# Side-chain requirements of a nanobody against ribosomal protein bL28

The target is bL28, a protein of the bacterial large ribosomal subunit: MSRKCAVTGKGVQTGNNVSHANNKSRRRWLPNLQETSLLSDTLGRMVRLRLSTNGIRTIEHKGGLDAALLDIPDARLNQDARRVKKQIQKAIEAKKATA

The starting binder is a 120-residue nanobody: DVQLVESGGGLVQPGGSLRLSCAASGDTSRIDLMGWYRQAPGKQRELVATITKSGTINYADSVKGRFTISRDNAKNTVYLQMNSLRPEDTAVYYCNAAVRLRGVLYTEYWGQGTLVTVSS

This is the structural model for those sequences.
């Protein structure tokens, strides 16, 4: 599974460092990702995404989950976030079709 | 804290109808979503229907057209009208509320559950 923040693109860093002689642990840096529950008012449900603290702040700054996903380019979003963005776009189009 | 009390479960024949109620009490001012989930024996809990404070409704595909969620904001109560019930609808039905903590973060509260059995 992807270990990167859904909206910042920060992921697992795998570093090669010739000075690391310790074979007991990998020389990886993991961002502080948390399973975070957010509301999508457009979808009418809770959405769970793995987010860093910076990811959460980005969503807050952009005015909530729906607005943030619609504003952030697909290239920065992980697969889960792109899937949710597509659902939001479809829901918005469905509301226009029935209006 | 928020407390959720479900009622309305019971035994009903296939094709029958049942109406579930869930009353929220406590600090209800920050409830942004309420809804119903269900869990059959040996299965994972699944979303049935939800309604947001703004009125956006979401149904699971398996219940769409048969179940209707509604709410009474004055009573902080959500209802699930279940029509055309089938044996596969047999489950414990749980009320759920999403309460805003801060910013865009939520916590969820759950009721104790009410059993719905659809059987001859």
């Amino acid at each position: 599974m992807s270990r990167k923040c859904a909206v910042t693109g920060k992921g697992v860093q795998t570093g090669n460092n010739v000075s690391h002689a310790n074979n007991k642990s990998r020389r990886r840096w993991l961002p502080n990702l948390q399973e975070t529950s957010l509301l999508s008012d457009t979808l009418g449900r809770m959405v769970r995404l793995r987010l860093s603290t910076n990811g959460i702040r980005t969503i807050e700054h952009k005015g909530g989950l729906d607005a943030a996903l619609l504003d952030i380019p697909d290239a920065r979003l992980n697969q889960d976030a792109r899937r949710v963005k597509k659902q939001i776009q479809k829901a918005i189009e469905a509301k226009k079709a029935t209006a | 804290d928020v407390q959720l009390v479900e009622s309305g479960g019971g035994l009903v024949q296939p094709g029958g109808s049942l109406r579930l109620s869930c009353a929220a009490s406590g600090d209800t001012s920050r409830i942004d979503l309420m809804g119903w989930y269900r869990q059959a024996p040996g299965k994972q809990r699944e979303l049935v229907a939800t309604i947001t404070k703004s009125g956006t409704i979401n149904y699971a595909d398996s219940v769409k057209g048969r179940f209707t969620i509604s709410r009474d904001n004055a009573k902080n109560t959500v209802y699930l009208q279940m029509n055309s019930l089938r044996p596969e609808d047999t489950a414990v039905y749980y009320c759920n509320a999403a309460v805003r903590l801060r910013g865009v973060l939520y916590t969820e509260y759950w009721g104790q559950g009410t059993l719905v059995t659809v059987s001859s």

Residues are numbered sequentially along each chain, not by an antibody scheme. The target site comprises strand residues (Gln34, Thr36 to Leu39, Gly44 to Met46, Arg48), a loop (Asp41 to Leu43) and a helical patch (Ile56, Ile59, Glu60). Initially, the binder's CDR2 lies against Asp41 and Gly44, CDR1 meets the strands, and CDR3 spans strands and helix.

All structures and effects described here are model predictions, untested by experiment. Each design mutates the incumbent, the best design so far, and is compared with it.

## S54R/Y106L

Binder Ser54 in CDR2 hydrogen-bonds to target Asp41, while Tyr106 in CDR3 packs against target Leu39 and Met46. Mutating both leaves predicted binding essentially unchanged, and the incumbent stays. Arg54 forms a salt bridge with Asp41, and Leu106 keeps the hydrophobic contacts while adding target Leu38. The mutations may each be neutral, or may offset one another.

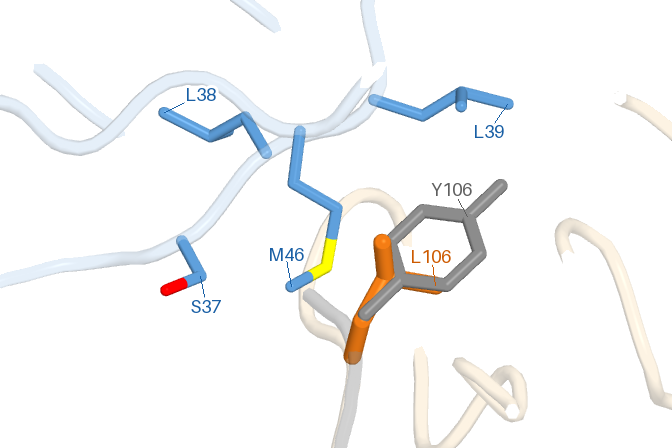
Y106L beside target Ser37, Leu38, Leu39 and Met46, with the old side chain gray, the new one orange and target residues blue. Each close-up shows one of several predicted models, with close polar atoms joined by dashes; the discussion ignores those that don't recur across predictions.

## G103N

Binder Gly103 in CDR3 only grazes target Glu60. Asparagine here is computed to be favorable, and this design becomes the incumbent. Asn103 packs against Glu60, and elsewhere binder Leu33, Tyr37 and Glu108 gain contacts with target Met46, Arg48 and Ser37, respectively. The benefit may therefore come partly from a reseating of the whole binder.

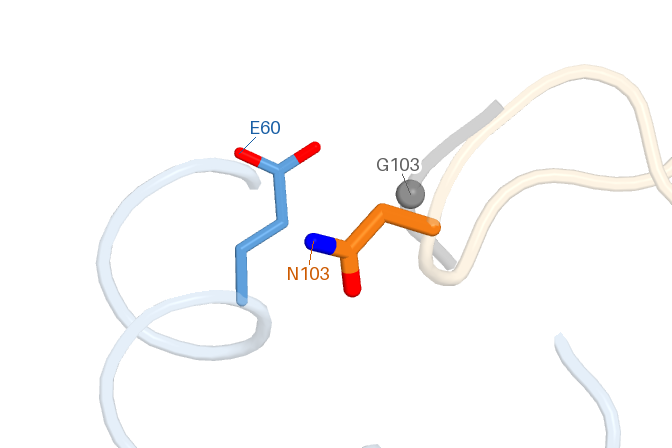
G103N beside target Glu60.

## V104N/L105Y

In CDR3, Val104 rests on target Leu38, Ile59 and Glu60, and Leu105 on target Ile56. The double mutation is expected to reduce affinity sharply and is discarded. Asn104 merely brushes its surroundings, and Tyr105 lies against target Thr36 instead of Ile56. Lost hydrophobic packing on the helix is a plausible cause, although neither mutation is isolated.

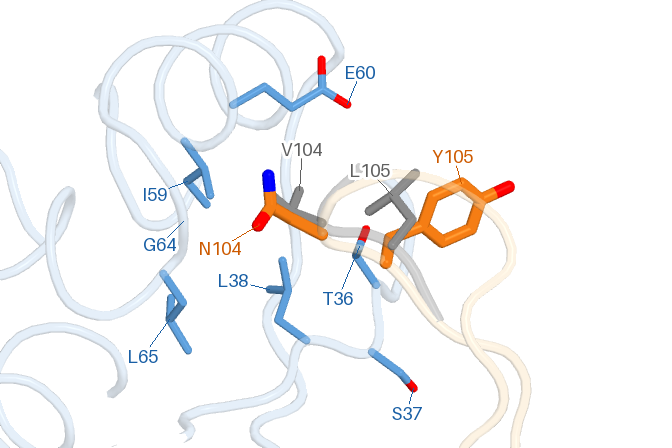
V104N/L105Y near target Thr36, Leu38, Ile59 and Glu60.

## L33V/V104W

Binder Leu33 in CDR1 covers target Leu39, Arg45 and Met46, while Val104 sits on target Leu38, Ile59 and Glu60. This pair is predicted to impair binding, so the incumbent stands. The shorter Val33 loses Arg45, and Trp104 leaves Leu38 and Ile59 for target Gly63 and Gly64, retaining Glu60. Binder Thr52 and Thr56 also stop packing on target Gly44, suggesting that the altered side-chain sizes shift the binder.

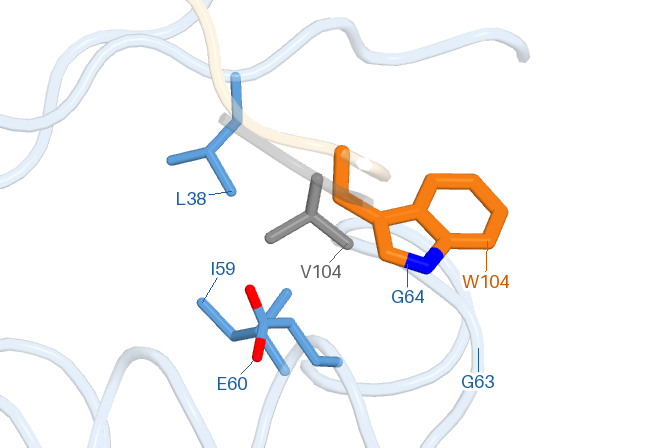
V104W near target Leu38, Ile59, Glu60, Gly63 and Gly64.

## Y106N

In the incumbent, Tyr106 makes a backbone-to-backbone hydrogen bond with target Ser37 and packs against Ser37, Leu38, Leu39 and Met46. Asparagine is computed to be unfavorable and is not retained. The backbone bond survives, but side-chain packing shrinks to Met46. A small amide probably covers this largely nonpolar surface poorly.

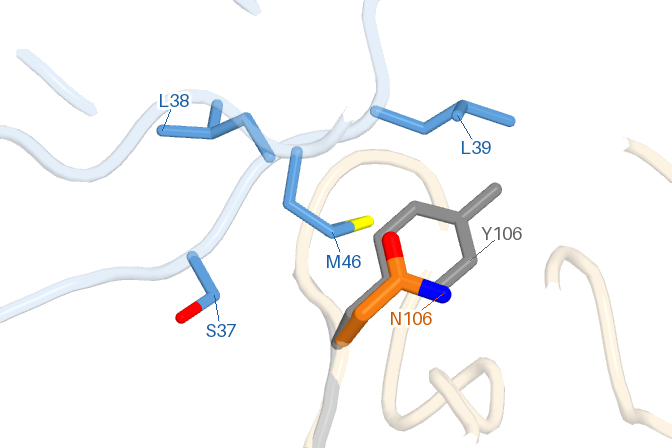
Y106N against target Ser37, Leu38, Leu39 and Met46.

## T56V/V104P

Binder Thr56 in CDR2 hydrogen-bonds to the backbone of target Asp41 and packs on Gly44; Val104 contacts target Leu38, Ile59 and Glu60. Together the mutations are expected to enhance affinity, and both are carried forward. Val56 gives up the hydrogen bond but stays on Gly44. Pro104 keeps valine's partners and adds target Ile56, while binder Leu105 gains target Leu38 and Asn103 loosens from Glu60. Proline may hold CDR3 in a complementary shape, though the credit could belong to either mutation.

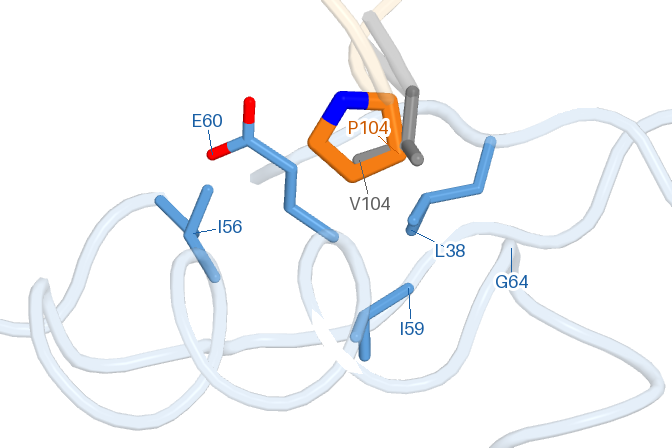
V104P among target Leu38, Ile56, Ile59 and Glu60.

## N58G/Y106W

Binder Asn58 in CDR2 lightly touches target Leu43, Gly44 and Arg45, whereas Tyr106 lies firmly along target Ser37 to Leu39 and Met46. Predicted binding is severely impaired by the pair, which is rejected. Gly58 no longer reaches Arg45. Trp106 preserves most of tyrosine's contacts, but neighboring Leu105 loses target Thr36 and Leu38. The larger ring may displace CDR3, or glycine may loosen CDR2.

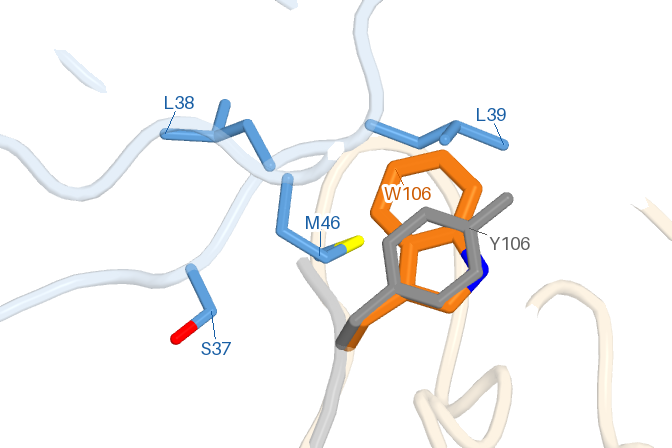
N58G/Y106W, showing position 106 beside target Ser37, Leu38, Leu39 and Met46.

## T52N

Thr52 in CDR2 packs against target Gly44. Its replacement by asparagine is computed to be strongly unfavorable, and threonine stays. Asn52 makes no stable target contact, and binder Val56 also leaves Gly44. Farther away, binder Tyr37 and Glu108 lose their hydrogen bonds to target Arg48 and Ser37. Threonine's compact shape seems to help seat CDR2, with consequences across the interface.

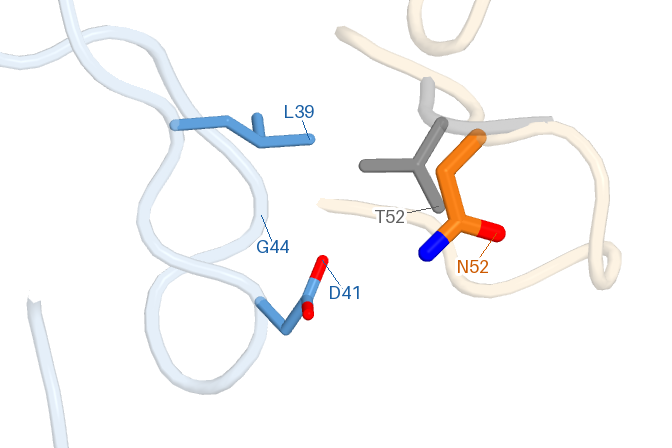
T52N near target Leu39, Asp41 and Gly44.

## E108S

Glu108 in CDR3 forms a salt bridge with target Arg48, hydrogen-bonds to Ser37 and packs on Ser37 and Met46. Serine is expected to reduce affinity, leaving the incumbent in place. Ser108 has no persistent target contact, and the bond from binder Tyr37 to Arg48 disappears too. Glutamate's length and charge probably both matter, and a new salt bridge from binder Arg102 to target Glu60 apparently does not compensate.

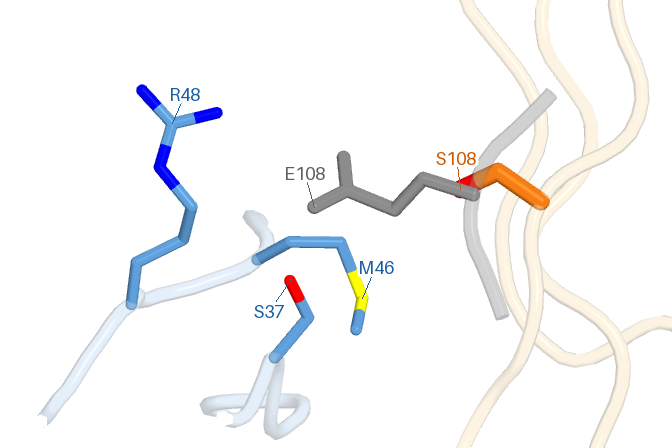
E108S near target Ser37, Met46 and Arg48.

## L33Y

Leu33 in CDR1 lies on target Leu39, Arg45 and Met46. Tyrosine is predicted to impair binding markedly and is not adopted. Tyr33 touches the same residues, so the contacts do not explain the result; its rigid ring may simply fit less well.

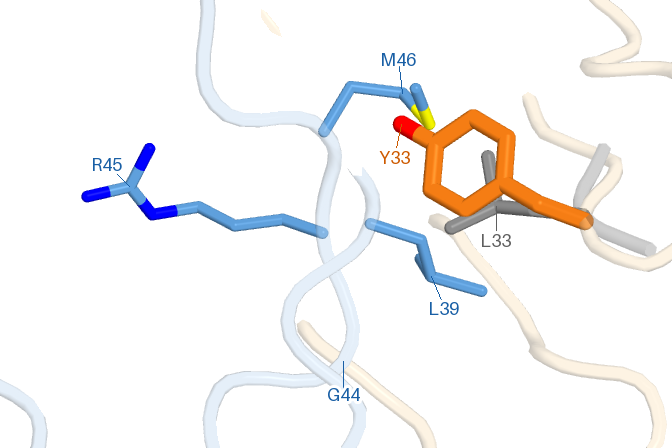
L33Y against target Leu39, Gly44, Arg45 and Met46.

## T50S/N103G/T107D

Thr50 in CDR2 hydrogen-bonds to the backbone of target Gly44. In CDR3, Asn103 now only skims target Glu60, and Thr107 has no steady partner. The combination is computed to be favorable and becomes the incumbent. Ser50 keeps the Gly44 bond, Gly103 remains marginal and Asp107 makes no lasting contact, but binder Asn58 gains a hydrogen bond to the backbone of target Leu43. Removing threonine's methyl group at position 50 might let CDR2 settle, although no mutation is isolated. The earlier predicted benefit of Asn103 may have depended on its context.

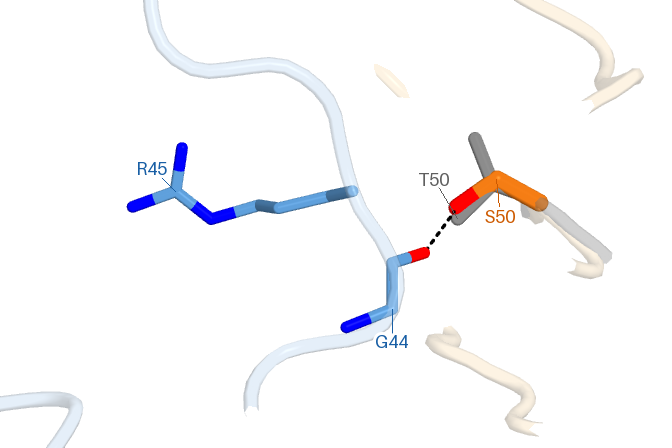
T50S beside target Gly44 and Arg45.

## Y106W

Binder Tyr106 still bonds to the backbone of target Ser37 and packs on Ser37, Leu38, Leu39 and Met46. Tryptophan, now introduced alone, is expected to reduce affinity greatly, and tyrosine is kept. Trp106 retains the backbone bond and hydrophobic partners, but binder Pro104 loses Leu38. As with N58G/Y106W, a neighbor comes off that leucine, suggesting that the indole crowds CDR3.

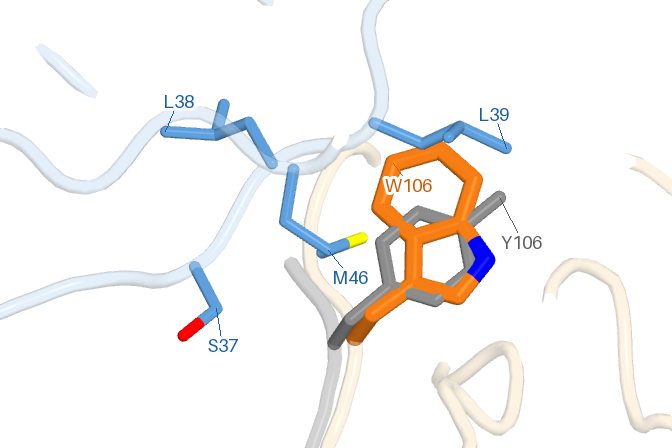
Y106W against target Ser37, Leu38, Leu39 and Met46.

## S50P/T52I/R102I

In CDR2, Ser50 hydrogen-bonds to the backbone of target Gly44 and Thr52 packs on that glycine; Arg102 in CDR3 grazes target Gln34 and Ile56. The triple mutation is computed to be unfavorable and is set aside. Pro50 cannot donate the hydrogen bond, and Ile102 has no steady contact. Ile52 adds target Leu39, but binder Val56 loses Gly44. The missing bond is one plausible cause among several.

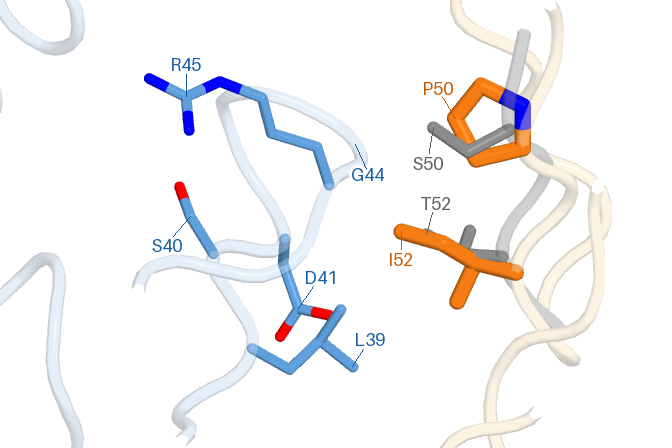
S50P/T52I near target Leu39, Asp41, Gly44 and Arg45.

## I57G

Ile57 in CDR2 makes only glancing contact with target Leu43. Glycine is predicted to impair binding, and the incumbent is unchanged. Gly57 has no stable target contact, and adjacent Val56 comes away from target Gly44. Isoleucine may act mainly by supporting the conformation of CDR2, which a flexible glycine would relax.

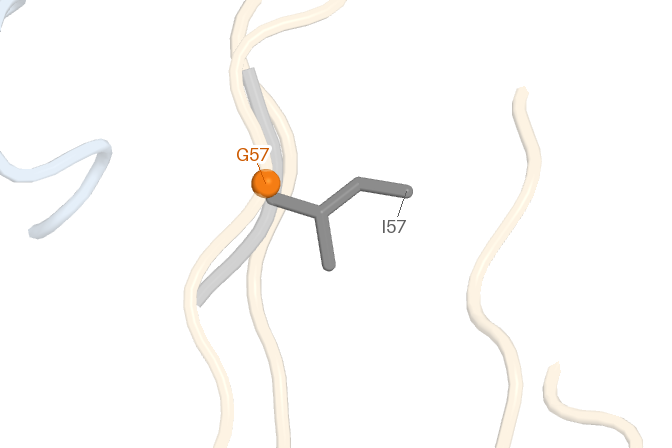
I57G, with no target residue close enough to be drawn.

## P104I/L105P

Binder Pro104 contacts target Leu38, Ile56, Ile59 and Glu60, and Leu105 contacts target Thr36, Leu38 and Ile56. Affinity is expected to fall with these mutations, and neither is kept. Ile104 gains a backbone hydrogen bond to Glu60 but loses Ile56, while Pro105 loses Leu38. The new bond appears insufficient to offset thinner packing or an altered loop shape.

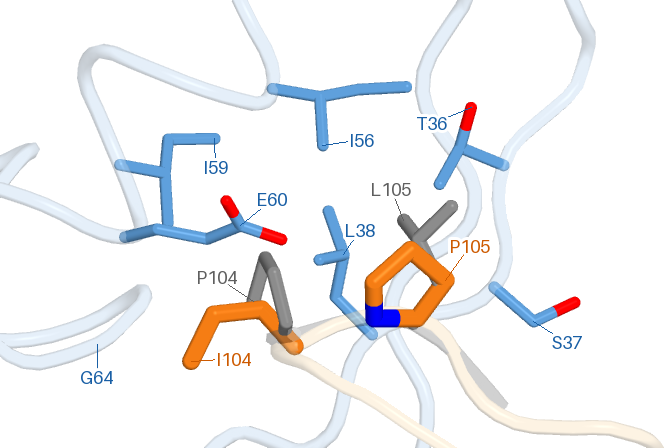
P104I/L105P near target Thr36, Leu38, Ile56, Ile59 and Glu60.

## P104L

Binder Pro104 bridges target Leu38 on the strand and Ile56, Ile59 and Glu60 on the helix. Leucine is computed to be highly unfavorable, so proline remains. Leu104 exchanges Ile56 for target Gly64, and binder Leu105 loses target Thr36 and Leu38. Hydrophobicity alone seems insufficient: a longer side chain, without proline's backbone restraint, probably shifts the loop.

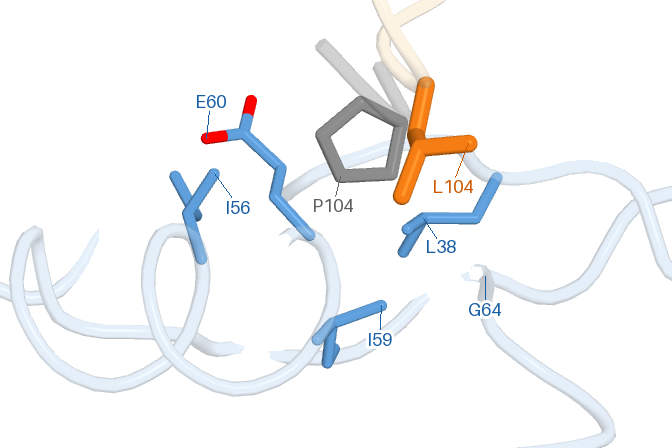
P104L among target Leu38, Ile56, Ile59, Glu60 and Gly64.

## The resulting design and what bL28 asks of a binder

The best design overall is T50S/T56V/V104P/T107D, with position 103 back to glycine: DVQLVESGGGLVQPGGSLRLSCAASGDTSRIDLMGWYRQAPGKQRELVASITKSGVINYADSVKGRFTISRDNAKNTVYLQMNSLRPEDTAVYYCNAAVRLRGPLYDEYWGQGTLVTVSS

It is predicted to bind far better than the starting nanobody, and its interface is modelled with confidence.

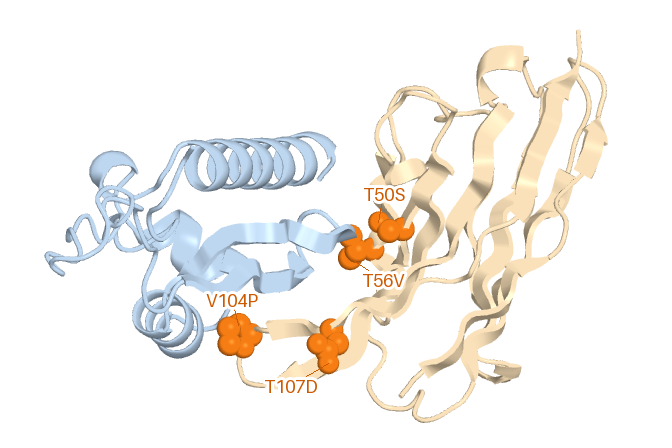
The final complex, with the target pale blue, the binder pale orange and side chains that differ from the start as orange spheres.

The predictions favor a closely fitted CDR3 across the target's strand and helix. Position 104 prefers a compact, nonpolar residue, with proline the best examined, on target Leu38, Ile56, Ile59 and Glu60, supported by binder Leu105. Position 106 bonds to the backbone of target Ser37 and needs a moderately sized side chain over target Leu39 and Met46: tyrosine suits it, and leucine may be tolerated. Binder Glu108 supplies the reach and negative charge to pair with target Arg48, which framework Tyr37 also hydrogen-bonds.

Around target Gly44, the predictions favor a small hydroxyl residue at binder position 50, compact Thr52 and Val56, and a supporting Ile57, with Asn58 bonding to the backbone of target Leu43. In CDR1, leucine at position 33 suits target Leu39, Arg45 and Met46.

The models argue against added bulk (tyrosine at 33, leucine at 104, tryptophan at 106), asparagine at 52 or 106, glycine at 57 and loss of the carboxylate at 108. Several of these mutations disturb other contacts while keeping most of their own, so each side chain should be judged by how well the surrounding interface stays seated.